The target is a YCII-related domain-containing protein from Pseudomonadota.

Target sequence: MKYYLCKYIPPRADFLPTMSSDERTWMQQHGAYMDDLLEKGVIVAHGPVMDPAGGYGVSLYQIADDGDIAAYTSQDPIVKNGAGHYEHYPMLQLHSRG

Starting nanobody, numbered sequentially rather than by an antibody scheme: EVQLVESGGGLVQPGGSLRLSCAASGVTLGAIAMGWFRQAPGKGREFVATHPGIGDDGRTNYADSVKGRFTISRDNAGNSVYLQMNSLRAEDTAVYYCLFMGLSIGRSWEFDFYWGQGTQVTVSS

Co-folded model of the target and the binder:
């Protein structure tokens, strides 16, 4: 297994408080995608993070050694609709309760 | 129904001070972040400061342009947020908006956002 900290970076610093109706729909689809990956065990945790430079999303991945992290994050509906991008950070270890 | 009432804006000389207030009503308490944004003429809405939710030991956060000059605070009940603005400069001229943000319980990544109508701050000689 290999592990990643993935950060979803919104398209602008004020994204969350200024989302359009379409952007709110894409955020709901993002949440559903995160919940699906959590149910499948691809990620062990996810959630929005408050930051003064602008909020971001975090998700903690555990994937096969030959897996491609970008294959998962590129399928996120919010990214597919052009609302932001991901940063991927390899993790040396991931400890979780489950 | 959530309502936000801002006050404390006005005209002030460079180097002066103002204190903005935002009172919230109709809000159900939860993990609630409160903050300030501003919008200068011809520009997008810009982050100024945030205060974390009630009972959170997290840090207050500031835009680099206001660090050391502005201080965000809130009352113990968590229904009001304040922005103390010191050493004001011409570039601080903007409409200042209060933000009240919550999370929908039981729905991942669903947010409730409430904005005040804004209060004008003008820094001029």
């Amino acid at each position: 297994m290999k592990y990643y900290l993935c950060k979803y970076i919104p398209p602008r610093a004020d994204f969350l408080p200024t989302m359009s109706s379409d952007e709110r729909t894409w955020m709901q689809q993002h949440g559903a995608y995160m919940d699906d990956l959590l149910e499948k065990g691809v990620i062990v945790a996810h959630g929005p993070v408050m930051d003064p430079a602008g909020g971001y999303g975090v998700s903690l991945y555990q994937i096969a050694d030959d897996g491609d992290i970008a294959a998962y994050t590129s399928q996120d509906p919010i990214v597919k609709n052009g609302a932001g991008h991901y940063e991927h950070y390899p993790m040396l270890q991931l400890h979780s309760r489950g | 129904e959530v309502q936000l009432v801002e006050s404390g804006g006005g005209l002030v000389q460079p180097g002066g001070s103002l204190r903005l207030s935002c009172a919230a009503s109709g809000v159900t308490l939860g993990a609630i972040a409160m903050g300030w944004f501003r919008q200068a003429p011809g520009k997008g809405r810009e982050f100024v400061a945030t205060h974390p939710g009630i009972g959170d030991d997290g840090r207050t956060n500031y835009a680099d342009s206001v660090k050391g000059r502005f201080t965000i605070s809130r009352d113990n009940a968590g229904n009001s947020v304040y922005l103390q603005m010191n050493s004001l400069r011409a570039e601080d001229t903007a409409v200042y908006y209060c933000l009240f943000m919550g999370l929908s319980i039981g729905r991942s990544w669903e947010f409730d956002f409430y904005w005040g109508q804004g209060t004008q701050v003008t820094v001029s000689s």

Every structure and every effect on binding described here is a computed prediction, not a measurement.

Binder Ala31, in CDR1, has no steady contact with the target. Does A31V give a stronger predicted binder, a weaker one, or no change?

Result: No change is predicted, and the parent sequence stays. Valine finds no lasting partner either.

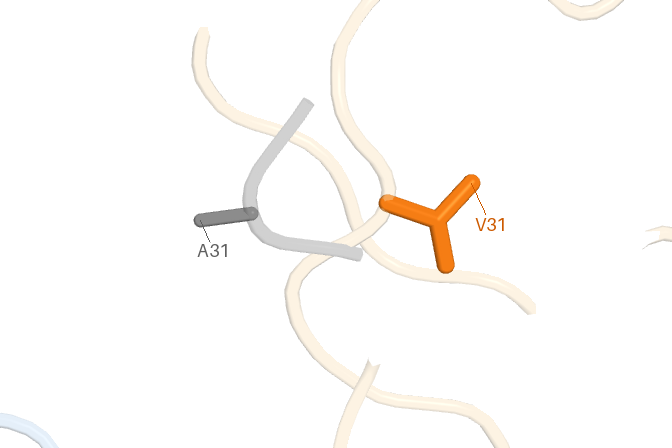
A31V, with the old side chain gray and the new one orange; target residues, otherwise blue, are too distant to appear. Only one of the repeated predictions is pictured each time, with dashes for its possible hydrogen bonds; a bond that most other predictions lack is treated as absent in the text.

Binder Trp109 lies against target Met27, His30, Gly31, Gly47, Pro48 and Gly57 and hydrogen-bonds to His46. Binder Glu110 hydrogen-bonds to target Gln28, Phe113 rests on target Leu16 and Pro17, and Ala33 grazes target Met50. Do A33I, W109S, E110Y and F113M together make a better predicted binder?

Result: No, a far poorer one in the model, with no reliable pose. Losing the large tryptophan ring is the likeliest cause, though the mutations cannot be separated.

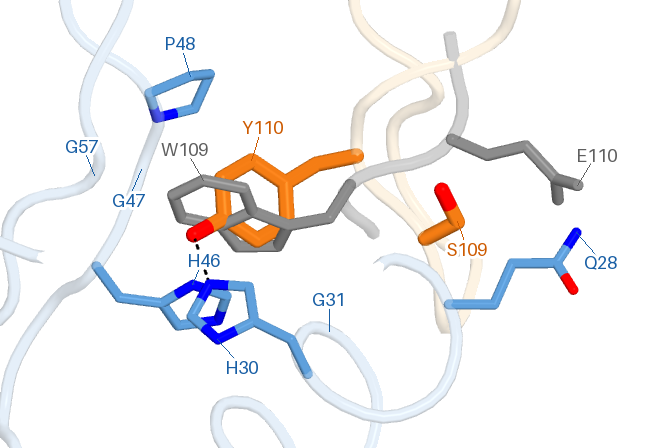
W109S and E110Y, with target Gln28, His30, His46 and Pro48.

Binder Phe111 touches target Leu16, Met27 and Pro48, sharing Leu16 with binder Phe113. The binder's Thr50 brushes target Met50, while its Leu103 has no steady partner. With T50K, L103I, F111Y and F113Y, is predicted binding tightened or loosened?

Result: Greatly loosened, by the look of the prediction, and the mutant cannot be placed with confidence. A new charge or hydroxyl may sit badly against nonpolar residues, but no single mutation can be blamed.

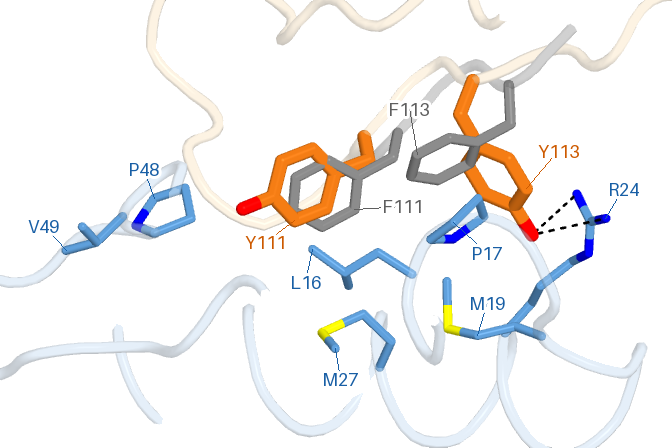
F111Y and F113Y, with target Leu16, Pro17, Met27 and Pro48.

F111L alone replaces the binder ring that meets target Leu16, Met27 and Pro48. Is predicted binding stronger, weaker or unchanged?

Result: Much weaker in the model, without a dependable pose. Leucine is also hydrophobic, so this site probably needs the ring's size or flat shape.

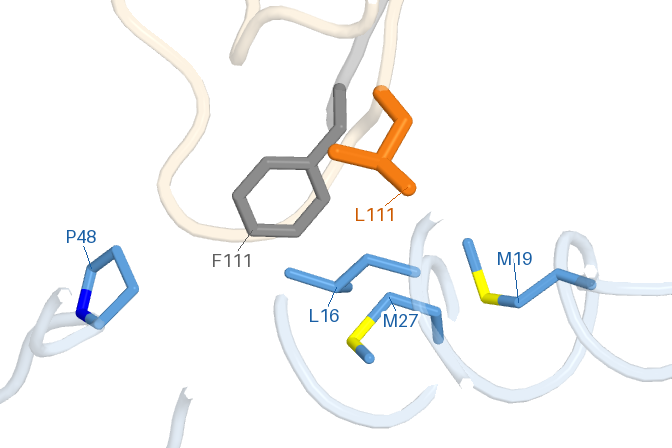
F111L, with target Leu16, Met19, Met27 and Pro48.

Binder Leu99, in CDR3, rests on target Pro17. Is the L99D mutant expected to bind better than the parent sequence?

Result: No, it is predicted to bind far more poorly, and its placement is uncertain. Burying a carboxylate against proline likely costs hydration and offers nothing in return.

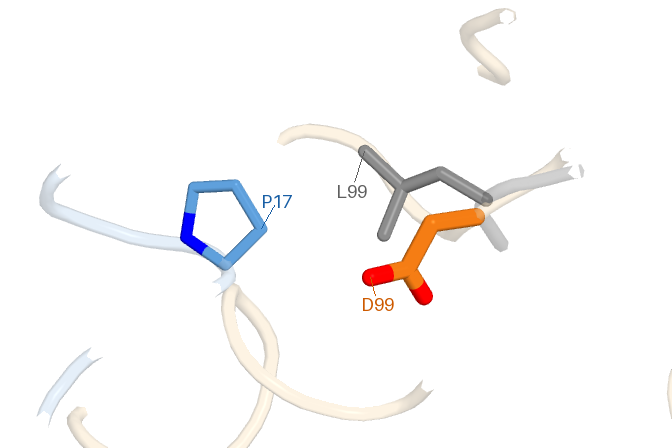
L99D laid onto the parent's pose, beside target Pro17.

Binder Ser108 sits against target Gly31 and hydrogen-bonds to target Asp35. Does S108H tighten or loosen predicted binding?

Result: It loosens it in the model, and no convincing pose emerges. Histidine may be too bulky to make serine's bond so close to the target helix.

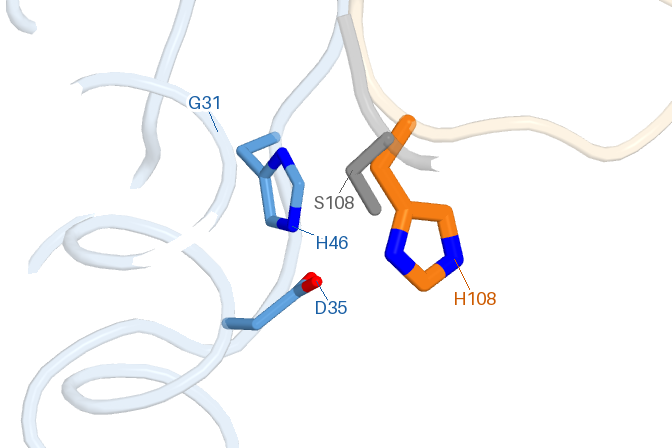
S108H, with target Gly31, Asp35 and His46.

Binder Met101, in CDR3, contacts target Met50. Where does the prediction put M101V: stronger, weaker or no change?

Result: A stronger predicted binder, which becomes the parent sequence. Val101 meets target Pro17 instead, and binder Ile32, Phe47 and Thr50 pick up target Leu16, Thr18 and Pro17, respectively. Some contacts go, including binder Phe111 with target Pro48. The shorter side chain may let the nanobody resettle against the Pro17 loop.

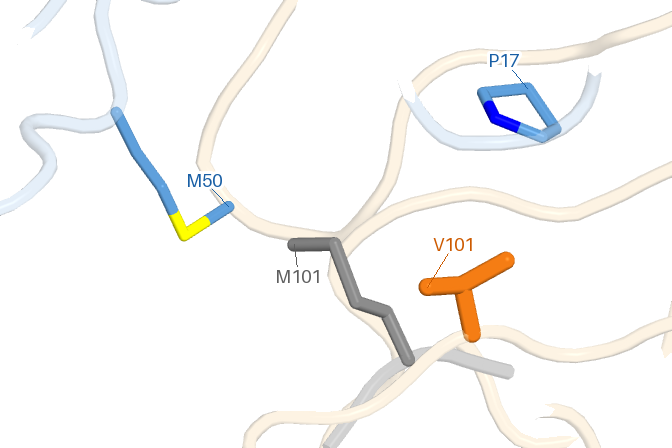
M101V, with target Pro17 and Met50.

In this parent, binder Phe113 lies against target Met19 and Arg24. Does F113Y alone make a better predicted binder?

Result: Yes, the model favors it, and it is carried forward. Tyr113 touches target Leu16 and Arg24 and hydrogen-bonds to the Leu16 backbone. That polar anchor plausibly explains the gain, from a mutation earlier discarded as part of a group.

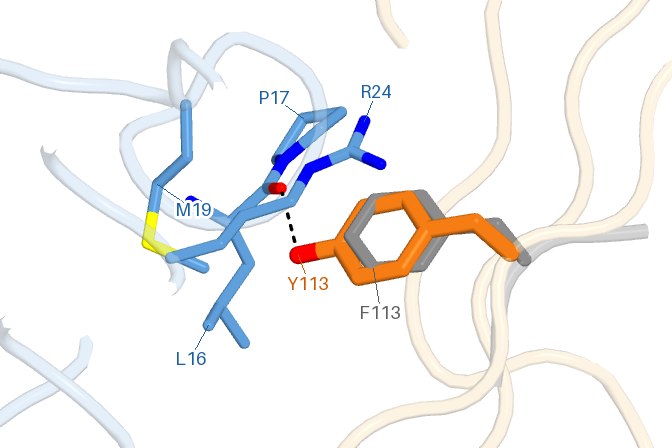
F113Y, with target Leu16, Pro17, Met19 and Arg24.

Binder Asp57, in CDR2, now touches target Pro52. With D57F, is predicted binding tightened or loosened?

Result: Seemingly neither in the model, so the parent sequence stays. Phe57 contacts target Met50 instead, perhaps an even trade.

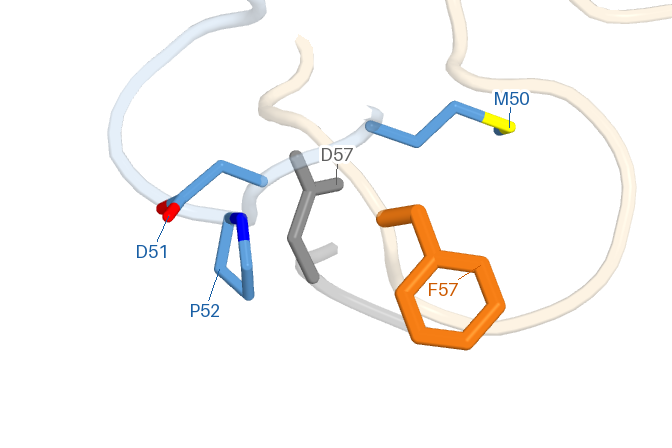
D57F, with target Met50, Asp51 and Pro52.

Binder Phe111 currently rests on target Leu16 and Met27. Is the F111M mutant predicted to be stronger, weaker or no different?

Result: A weaker predicted binder. Met111 keeps target Leu16 but loses Met27, although binder Leu103 gains target Pro48. As with leucine, a nonaromatic chain seems to fill this space less well.

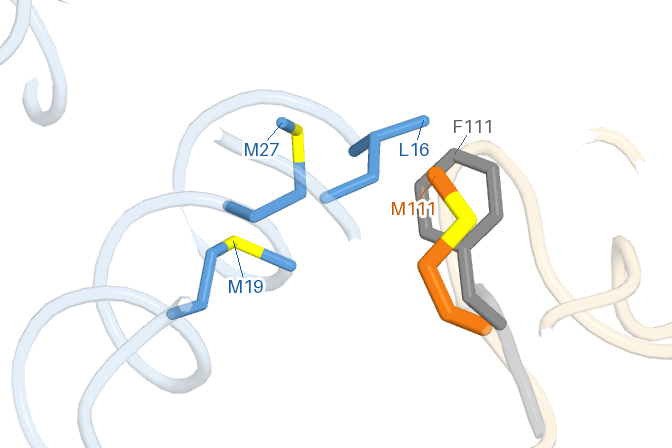
F111M, with target Leu16, Met19 and Met27.

Binder Tyr113 bonds to the target's Leu16 backbone and leans on its Arg24. Is Y113H expected to improve on the parent sequence?

Result: Yes, it is the better predicted binder and is kept. His113 retains the backbone bond, adds a hydrogen bond to target Arg24 and touches target Pro17 and Met19. Binder Phe111 also regains target Pro48. A compact ring that can both donate and accept hydrogen bonds appears to suit this spot.

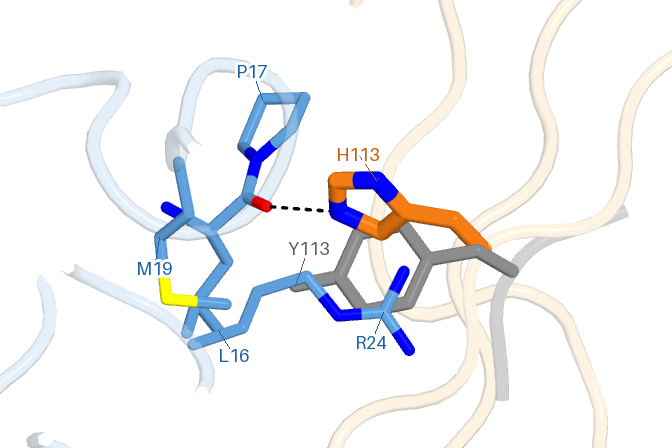
Y113H, with target Leu16, Pro17, Met19 and Arg24.

The binder's own Pro52, in CDR2, has no consistent target contact. Does P52E tighten or loosen predicted binding?

Result: Apparently neither in the model, and it is not kept. Glu52 only skims target Ala13, Asp14, Leu16 and Pro17. A new hydrogen bond from binder Asn61 to target Asp14 brings no evident benefit.

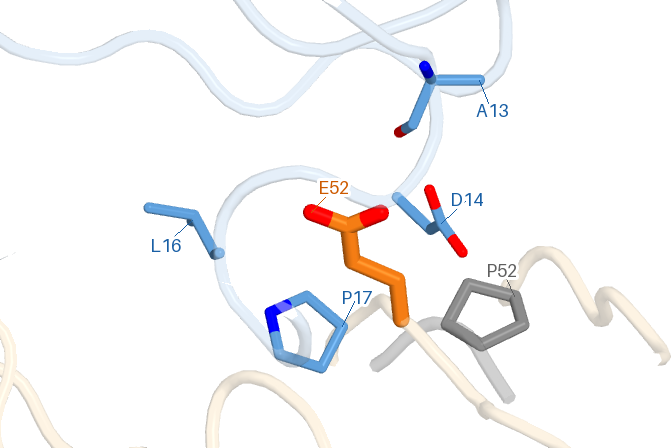
P52E, with target Ala13, Asp14, Leu16 and Pro17.

Binder Ala33 touches target Pro17 and binder Arg59 touches target Pro52, while the binder's Pro52 and Asp57 lack steady partners. Do A33L, P52E, D57V and R59Y together make predicted binding stronger, weaker or no different?

Result: Stronger in the model, and all four enter the parent sequence. Leu33 covers target Leu16 and Pro17, and Tyr59 lies along target Met50, Asp51 and Pro52. Binder Glu52 and Ile54 also meet Met50, which Val57 just brushes. Broader coverage of both target loops probably helps, but no one mutation can take the credit.

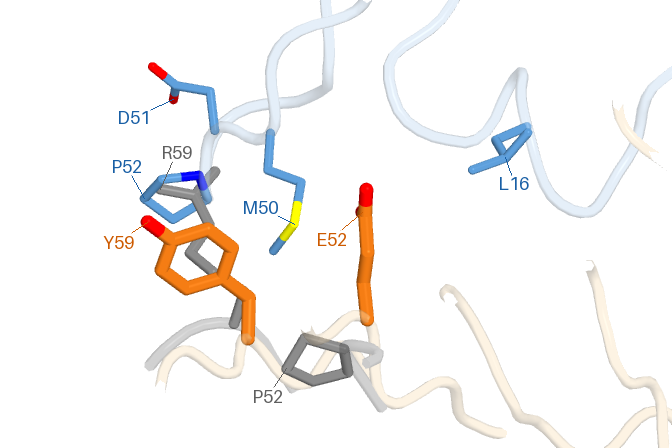
R59Y and P52E, with target Leu16, Met50, Asp51 and Pro52.

Binder Ala31 still has no steady partner. Does A31V make a better predicted binder in this new background?

Result: No, the two are predicted to be on par, and alanine stays. Binder Ile32 gains target Leu16, but Val31 itself again makes no lasting contact.

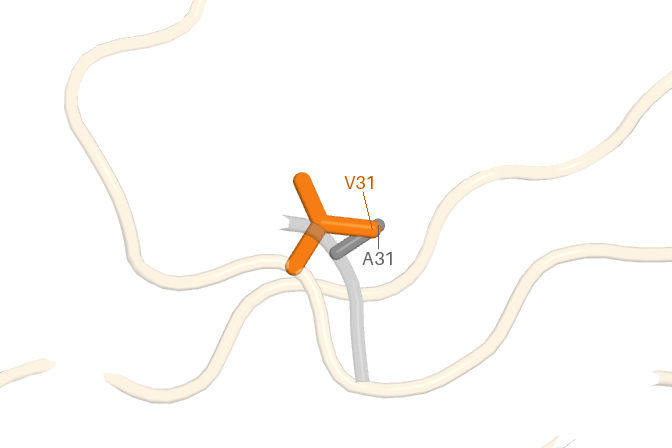
A31V, with no target residue near enough to draw.

Binder Ile54 meets target Met50, and binder Tyr59 spans target Met50 to Pro52. The binder's Leu103 and Glu110 graze target Pro48 and Gln28, respectively. With I54V, Y59F, L103I and E110D, is predicted binding tightened or loosened?

Result: Neither, going by the prediction, so the parent sequence stands. Asp110 hydrogen-bonds to target Gln28, while the other three keep their predecessors' contacts. These conservative changes may each be neutral or may offset one another.

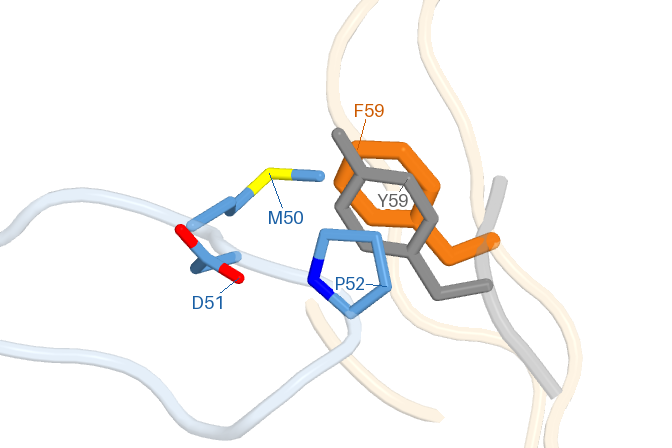
Y59F, one of four mutations, with target Met50, Asp51 and Pro52.

Binder Leu33 sits against target Leu16 and Pro17. Does L33F count as stronger, weaker or no change in the prediction?

Result: A weaker predicted binder, so leucine stays. Phe33 keeps only Pro17, and binder Phe37, Thr50 and His113 lose contacts with target Thr18, Pro17 and Arg24, respectively. The larger ring may push the surfaces apart.

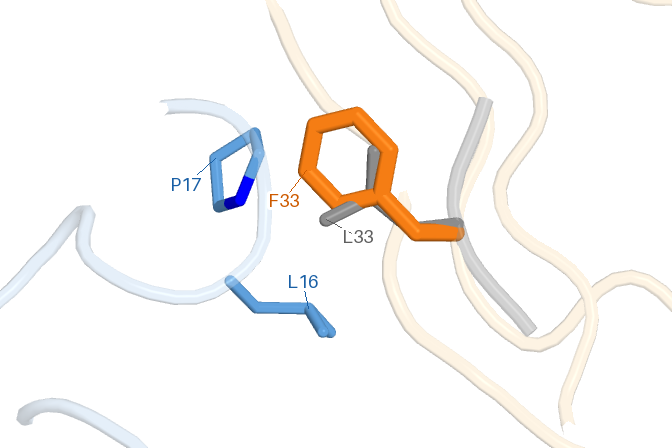
L33F, with target Leu16 and Pro17.

Y59F alone removes the hydroxyl from the binder ring lying on target Met50, Asp51 and Pro52. Is this mutant expected to bind better?

Result: No, it is predicted to match the parent sequence, and tyrosine stays. Phe59 touches the same residues, suggesting that the hydroxyl adds little.

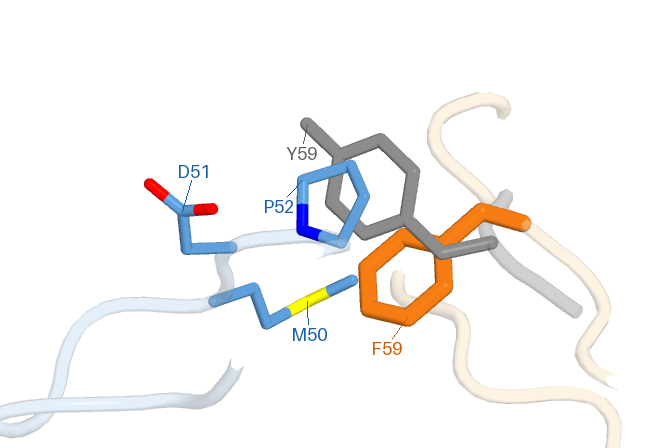
Y59F, with target Met50, Asp51 and Pro52.

The best design overall carries A33L, P52E, D57V, R59Y, M101V and F113H, and is predicted to bind far better than the starting nanobody, with a confidently modelled interface.

Final sequence: EVQLVESGGGLVQPGGSLRLSCAASGVTLGAILMGWFRQAPGKGREFVATHEGIGDVGYTNYADSVKGRFTISRDNAGNSVYLQMNSLRAEDTAVYYCLFVGLSIGRSWEFDHYWGQGTQVTVSS

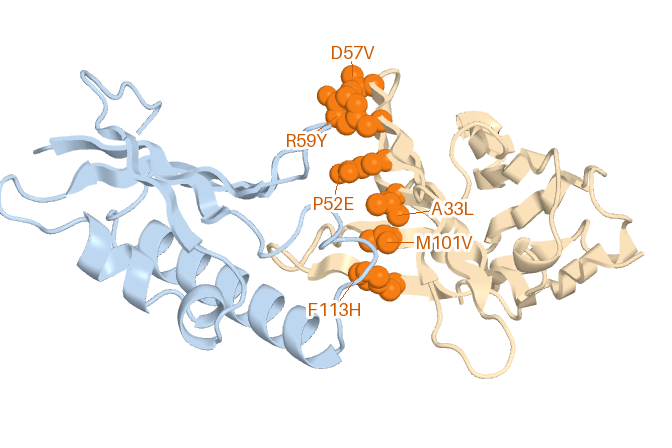
The final complex, with the target pale blue, the binder pale orange and the mutated side chains as orange spheres.

For this target, the predictions favor an interface built around CDR3. Binder Trp109 spreads across the target's helix and strands and bonds to its His46, though it is never mutated alone. Beside it, the model prefers phenylalanine at 111 and a small serine at 108, bonded to target Asp35. At binder position 113 it favors a ring that hydrogen-bonds to the target's Leu16 backbone, with histidine ahead of tyrosine.

Against target Leu16 and Pro17, the favored binder residues are aliphatic and moderate in size: Leu33, Leu99 and Val101. Against the target loop from Met50 to Pro52, tyrosine and phenylalanine serve about equally at binder position 59. The predictions see nothing to gain from valine at 31, and argue against a negative charge at 99, extra bulk at 108, phenylalanine at 33 and giving up the ring at 111.